The binder covered a surface of a VRR-NUC domain-containing protein from Bacillota where an exposed strand runs between helices and loops rich in lysine and arginine.

Target sequence: MLYPTHQSESVTQICLFRWAKFMEGQYPELELMYHIPNEGKRSRSAGARMKQEGLKPGVPDVCLPVPRSDYHGLYIEMKVDRNKPTENQKHWLGALKRQGYFTAVCYGWEAASKVILQYLGGRP

The starting minibinder, 68 residues long: SEYPPAFWLDKDDNVHIQIFDSQLNLVFYEEAPLKPSGGADEVSDDDFADAIDDAVDAIDEMVDLLSQ

Modelled complex:
């Protein structure tokens, strides 16, 4: 039997969206939240085509395109363990902040769930 | 993790750090201004990137203290 040690990024994403689906009854806006898939195993030709189609490294993992409190929407970079954002991720967080988006870095789906509810309630 | 954290920079260039316990109660909160380096009028990309690294370092230190 394996001992669980920590969330993977994939497990974190799955748990967050399972939570969001459950919470849609109270917060219908969560229907609009989506995952931006910037990660995954690809052949070299598929990777090149996706880049030509506009895929960009470092874009945050989660978007909630619901305006609140003068923000145009919410972007979340999901991290596990105490990993720092990469240079590309830091660039995107800064650029999105300058465009008027709420940008957060959340370690695990539970912290992300709190930030999302604070955002929707207007009390981050 | 026992103390999941989050952070963000708001539209006024304040860094916000939140750390929750396992019941998702807020157990640590810090808000501090980010100031432009070198007398600049605006926060640079480098200032912002440094603030992100500093926030993670501050989180690591506080999570370690909370875990003692």
């Amino acid at each position: 039997m394996l001992y669980p040690t920590h969330q993977s990024e994939s497990v974190t994403q799955i748990c967050l969206f399972r939570w969001a689906k459950f919470m849609e009854g109270q917060y219908p806006e969560l229907e609009l939240m989506y995952h931006i898939p910037n990660e995954g195993k690809r052949s070299r030709s598929a990777g090149a085509r996706m880049k030509q189609e506009g895929l960009k490294p470092g874009v945050p993992d989660v978007c909630l395109p619901v305006p609140r409190s003068d923000y145009h929407g919410l972007y979340i970079e999901m991290k596990v363990d105490r990993n720092k954002p990469t240079e590309n991720q830091k660039h995107w967080l800064g650029a999105l902040k300058r465009q008027g988006y709420f940008t957060a870095v959340c370690y695990g789906w539970e912290a992300a769930s709190k930030v999302i509810l604070q955002y929707l309630g207007g009390r981050p | 993790s026992e103390y999941p954290p989050a952070f963000w920079l708001d539209k006024d260039d304040n860094v916000h750090i939140q750390i929750f316990d396992s019941q998702l109660n807020l157990v640590f909160y810090e808000e501090a201004p980010l100031k432009p380096s070198g007398g600049a009028d605006e926060v640079s990309d480098d200032d912002f990137a440094d603030a992100i690294d500093d926030a993670v370092d501050a989180i690591d230190e506080m999570v370690d203290l909370l875990s003692q």

The binder's first strand paired with that target strand, with backbone hydrogen bonds from binder P5 and F7 to target Y107 and V105. On one side, the binder's helix formed salt bridges with target R82, K84, K90 and R98. On the other, binder F20 and L24 rested against the target helix bearing E110, A111 and K114. Every structure and effect described here was computed by a predictive model, not measured.

Round 1 tried W8->M in the first strand, and predicted affinity rose. Tryptophan had touched target F102, A104 and P124; methionine kept the first two and exchanged P124 for V115. Binder L9 also gained a backbone hydrogen bond to target T103, while binder F48 shifted from target L93 and G94 toward R98. The slimmer, flexible side chain may have let the strands pair more fully. This variant became the current lead.

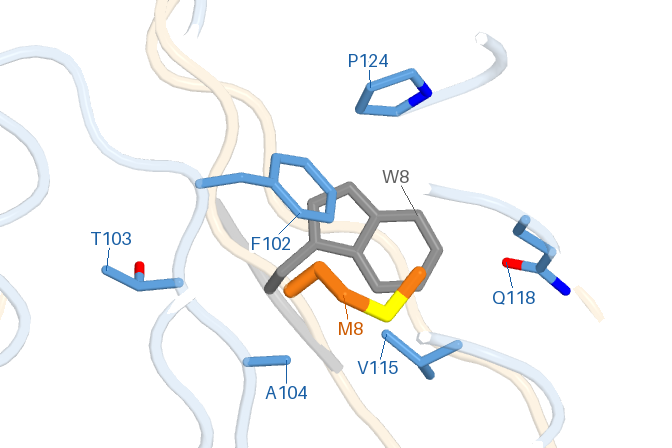
W8->M beside target F102, A104, V115 and P124, with the old side chain in gray, the new one in orange and target residues in blue. The close-ups each come from a single predicted structure, whose polar contacts are dashed; the text counts only contacts that most of the models share.

In round 2, F48->I in the helix was predicted to stabilize the complex. The ring had lain against target K97 and R98, whereas isoleucine sat on target G94. Glycine leaves a shallow hollow on a helix, which plausibly suited a compact, branched side chain. The substitution was carried forward.

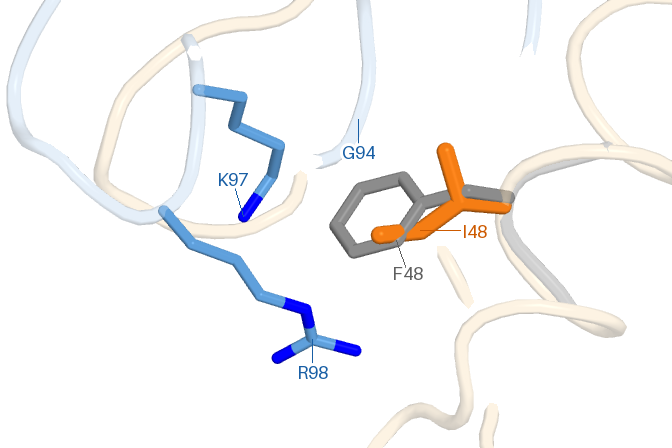
F48->I with target G94, K97 and R98.

Round 3 combined L9->H/F20->W, and predicted affinity fell. Histidine retained leucine's contact with target K97 and the backbone bond to T103, and tryptophan covered target A111 and K114 as phenylalanine had. Elsewhere, binder F7 and D60 lost their packing against target Y107 and R82, respectively. The contacts did not reveal which strand substitution was responsible, and neither was kept.

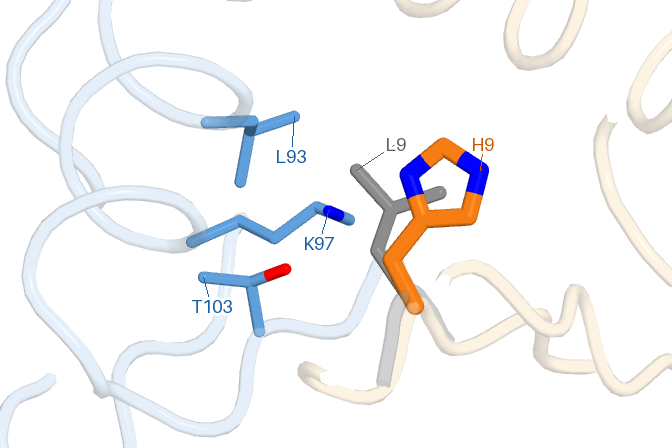
L9->H near target L93, K97 and T103.

D41->P, in round 4, left predicted affinity about the same. Neither residue made a lasting contact with the target from this binder loop, so the current lead stayed as it was.

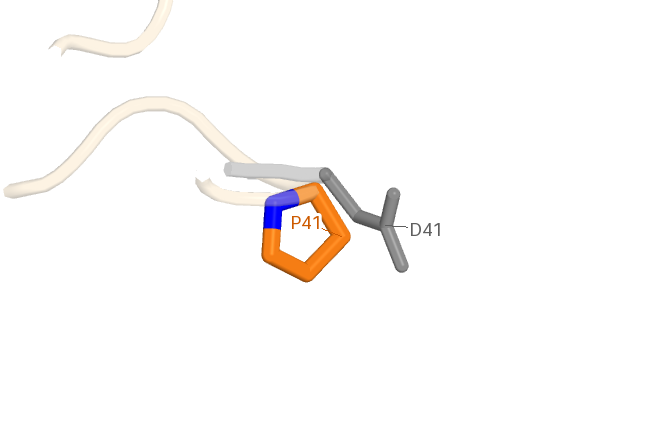
D41->P, with no target residue near enough to be drawn.

Round 5 tested D60->E in the helix, with no appreciable change in predicted stability. Aspartate had formed a salt bridge with target R82, while the longer glutamate only grazed it. That ion pair therefore seemed dispensable, though the substitution was not adopted.

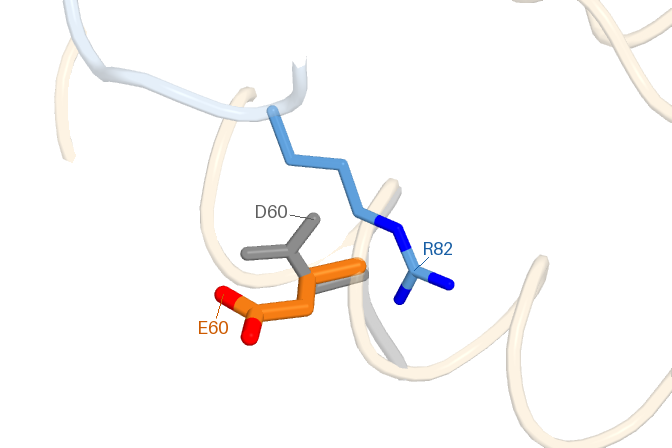
D60->E next to target R82.

A6->V/F20->Y, in round 6, was predicted to destabilize the complex. In the first strand, valine added target A111 and V115 to alanine's contact with C106. In the second, tyrosine stayed on target K114 and hydrogen-bonded to Q118, but lost A111. The two larger side chains may have competed for the same space, and the pair was dropped despite its new contacts.

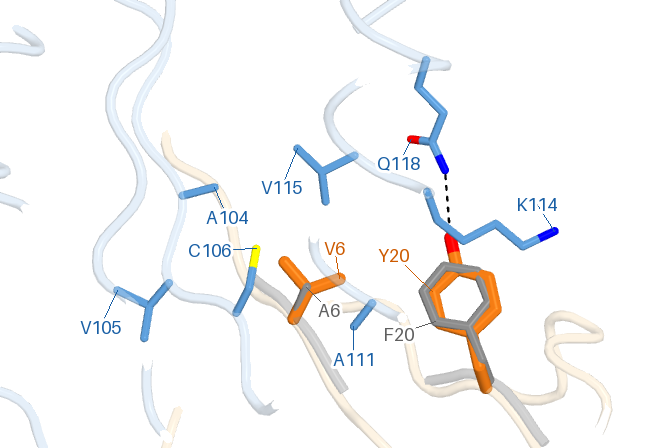
A6->V/F20->Y against target C106, A111, K114, V115 and Q118.

Round 7 introduced D45->R/V56->R into the helix, and predicted affinity fell sharply. Binder D45 had paired with target R98, and V56 had leaned on target K84. The variant could not be placed reliably on the target and was discarded. Repulsion between the new arginines and this basic surface was a likely cause, although their effects could not be separated.

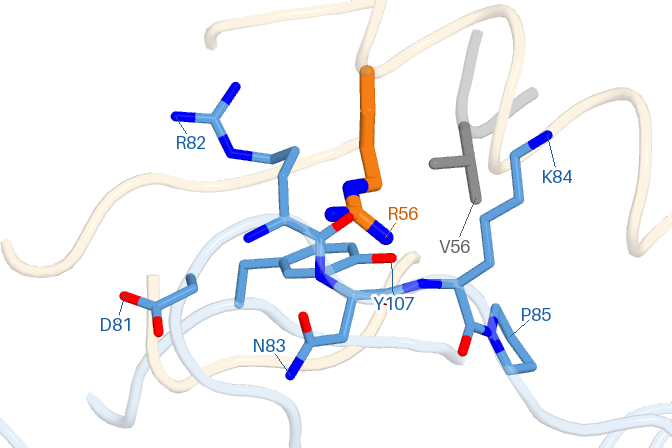
V56->R, laid onto the earlier design's pose, near target R82, K84, P85 and Y107.

With L34->A/V56->L in round 8, predicted affinity fell. Alanine gave up the loop's faint contact with target K97, and leucine reached past target K84 to P85 and Y107. Meanwhile, binder F7, I48 and A49 lost their packing against target Y107, G94 and K90, respectively. Extra bulk at 56 could have displaced the helix, or the smaller residue at 34 could have left it less supported. The current lead stood.

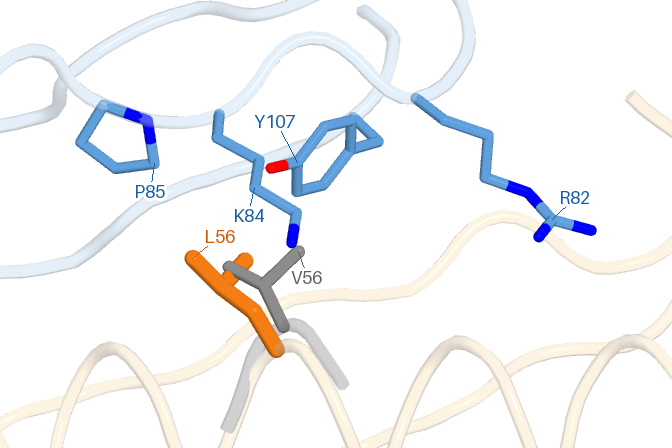
V56->L among target R82, K84, P85 and Y107.

Round 9, Q18->R/L24->P, was roughly neutral for predicted affinity. Arginine preserved the second strand's hydrogen bond to target Q118 and added one to the backbone of target P124. In the loop, proline matched leucine's contacts with target E110 and K114, including the backbone hydrogen bond. Binder I48 also reached target K97, but with no net benefit the pair was left behind.

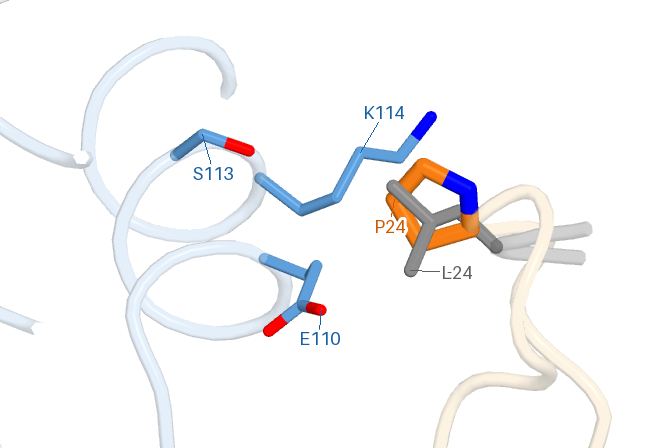
L24->P beside target E110, S113 and K114.

In round 10, L9->Q was predicted to destabilize the complex severely. Glutamine still touched target K97 and held the backbone bond to T103, while binder F7 and D60 lost the same packing as in round 3. Those changes hardly explained so large a drop. Since both polar replacements appeared in poorer designs, leucine may have supplied nonpolar bulk needed where the strand met the target helix. It was retained.

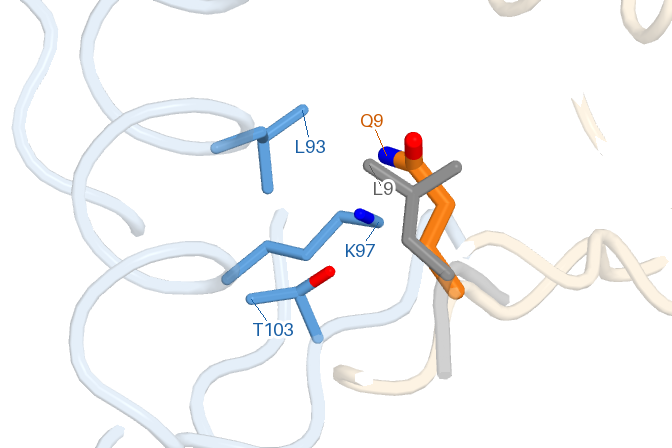
L9->Q with target L93, K97 and T103.

F7->Y followed in round 11, and predicted affinity fell. The backbone bond to target V105 and the side-chain contacts with V105 and Y107 all persisted, so the contacts offered no explanation. One possibility was the cost of partly burying a hydroxyl without a partner. The current lead kept phenylalanine.

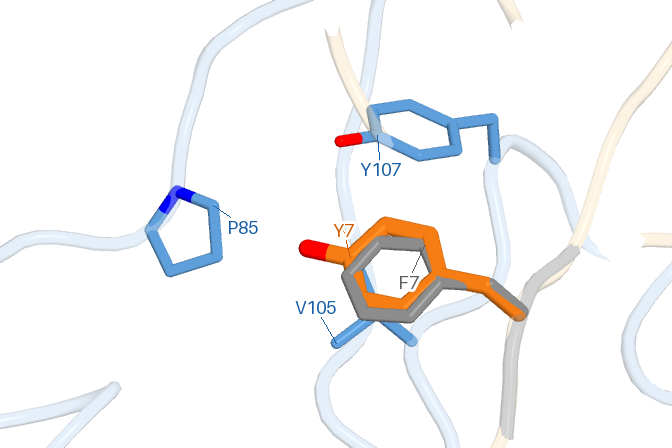
F7->Y near target P85, V105 and Y107.

Round 12 placed F20->D in the second strand, which lowered predicted affinity. Aspartate formed a salt bridge with target K114 but no longer covered A111. Binder L24 lost both its contact with target E110 and its backbone bond to K114, although binder I48 gained target K97. An exposed ion pair apparently could not replace the ring's packing, and the variant was set aside.

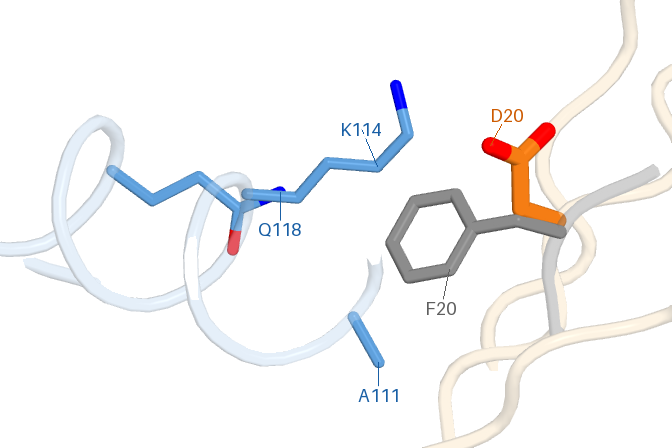
F20->D facing target A111, K114 and Q118.

For F7->L/A49->Q, in round 13, predicted stability was essentially unchanged. Leucine maintained the backbone bond and packing with target V105 but fell short of Y107, and glutamine touched target K90 from the helix much as alanine had. Unless the two substitutions offset each other, an aromatic ring at 7 was not essential. Neither was carried forward.

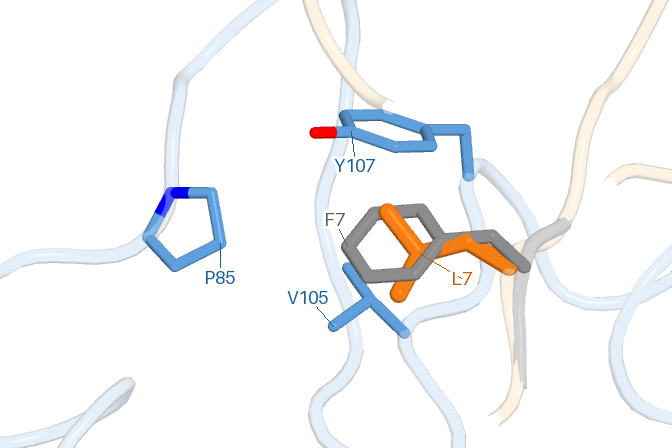
F7->L alongside target P85, V105 and Y107.

Round 14 tried V56->P, and predicted affinity fell steeply. Valine had rested on target K84; with proline, no dependable arrangement of the complex emerged. Proline lacks the amide hydrogen needed in the middle of a helix, so it probably distorted the segment carrying binder D53, D57 and D60. Valine stayed.

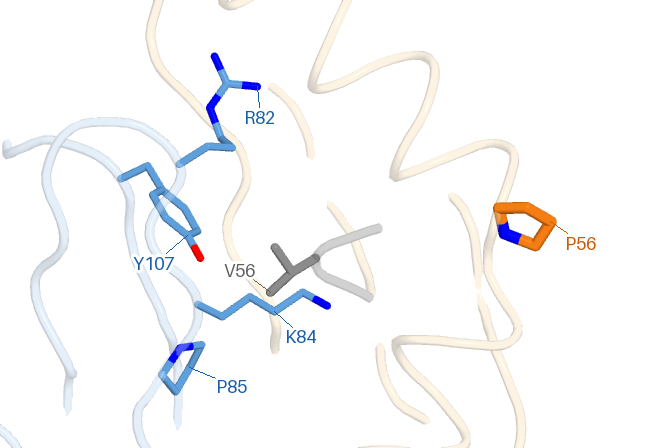
V56->P, superimposed on the earlier design's pose, with target R82, K84, P85 and Y107.

D53->Y/I59->N, in round 15, was predicted to destabilize the complex greatly. Binder D53 had made a salt bridge with target K90, whereas I59 had only brushed target R82. The variant's placement was too uncertain to assign new contacts. Losing the charge, or weakening the binder's own core with a polar residue at 59, could each have contributed. Both were rejected.

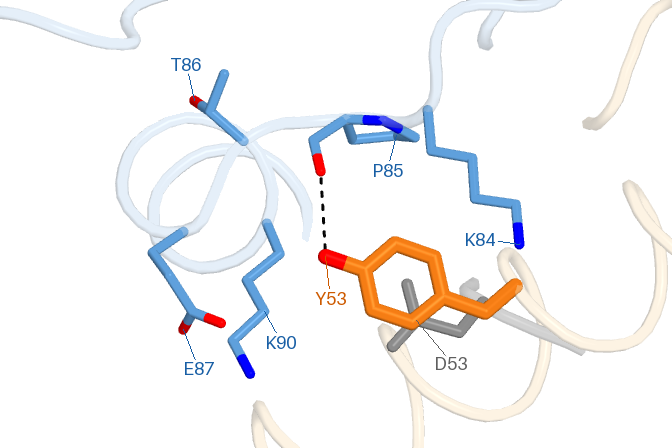
D53->Y near target K84, P85, E87 and K90.

Round 16 paired A32->T/L34->I, and predicted affinity rose. Position 32, in the third strand, had no persistent target contact before or after, and loop position 34 lost its marginal one with target K97. The only contact gained was between binder I48 and target K97. The benefit may have been indirect, since threonine favors strands and isoleucine could have adjusted packing beneath the helix. Neither was tested alone, and both entered the current lead.

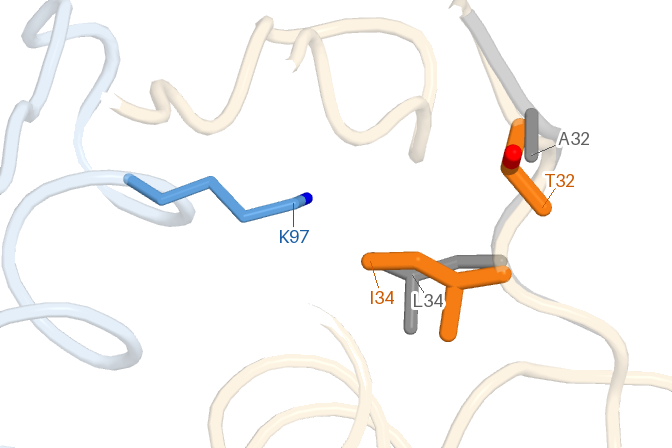
A32->T/L34->I with target K97.

In round 17, D53->E/D60->Y made little difference to predicted affinity. Glutamate formed salt bridges with target K84 as well as K90, but came close to the like charge of target E87. Tyrosine traded the salt bridge with target R82 for packing against R82 and Y107 and a hydrogen bond to the backbone of target D81. Binder F7 and V63 lost their contacts with Y107 and R82, respectively. Gains and losses seemed to cancel, and the pair was not kept.

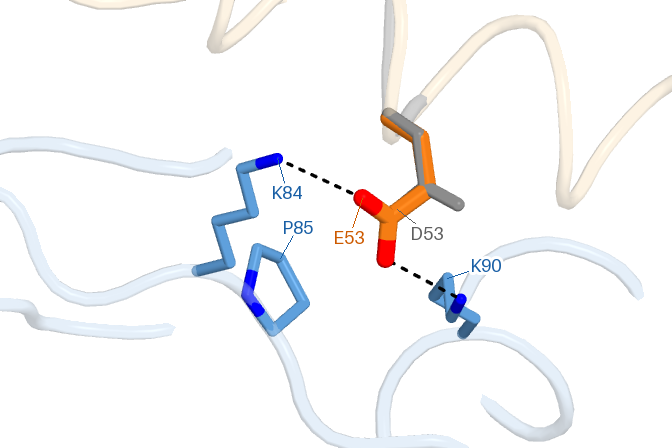
D53->E beside target K84, P85 and K90.

Predicted affinity held steady when round 18 put V43->P into the loop before the helix. The hydrogen bond to target R98 came from the binder's backbone and survived the swap. Binder D60 gained a backbone hydrogen bond to target R82, while I48 and D53 lost packing against target K97 and K84, respectively. The current lead was unchanged.

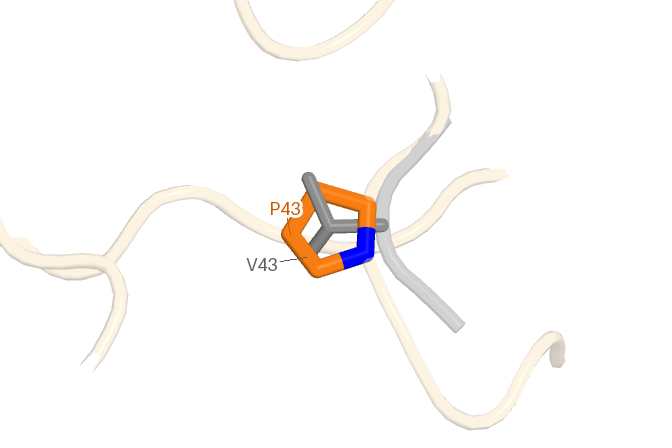
V43->P, with no target residue close enough to be shown.

Round 19 tested D64->V near the helix's end, and the complex was predicted to be about as stable as before. In the current lead, aspartate scarcely reached target R82, and valine made no sustained contact. Binder P5 picked up R82 as V63 lost it, and binder L24 stopped packing against target K114. The position appeared peripheral, and the substitution was not taken up.

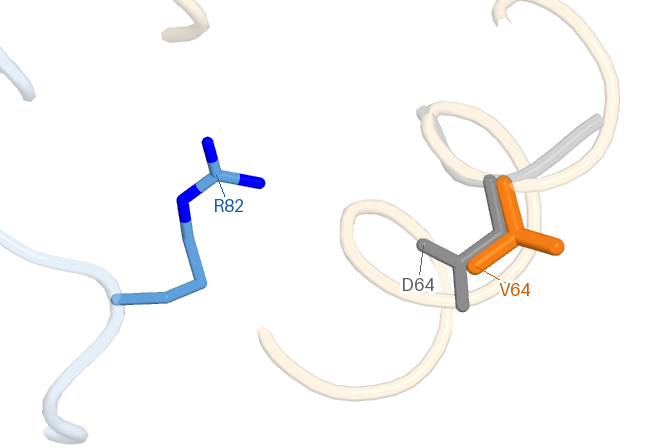
D64->V near target R82.

The best design overall came from round 16 and carried W8->M/A32->T/L34->I/F48->I. Its predicted affinity was far above that of the start, and its interface was modelled with confidence.

Final sequence: SEYPPAFMLDKDDNVHIQIFDSQLNLVFYEETPIKPSGGADEVSDDDIADAIDDAVDAIDEMVDLLSQ

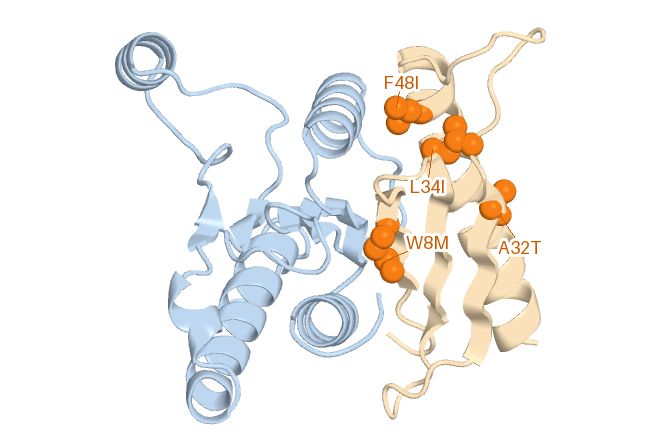
The whole final complex, with the target in pale blue, the binder in pale orange and the side chains that differ from the start as orange spheres.

Taken together, the predictions favored a binder strand paired with target T103, V105 and Y107 through the backbone of positions 9, 7 and 5, and carrying nonpolar side chains. That meant phenylalanine or perhaps leucine over tyrosine at 7, methionine over tryptophan at 8, and leucine over a polar residue at 9. Beside the strand, they favored phenylalanine at 20 to cover target A111 and K114, together with a small alanine at 6.

Along the binder's helix, the preferred pattern was a compact isoleucine at 48 over target G94, valine at 56 against target K84, and acidic residues at 45, 53 and 57 facing target R98, K90 and K84. Binder I52 added nonpolar contact with target P85, K90 and L93, although neither it nor D57 was varied. Threonine at 32 and isoleucine at 34 helped as a pair, while 41, 43, 60 and 64 tolerated the changes tried. The largest predicted losses marked what to avoid: glutamine at 9, proline in the middle of the helix, arginines facing the basic surface, and removal of the acid at 53 together with a polar residue at 59.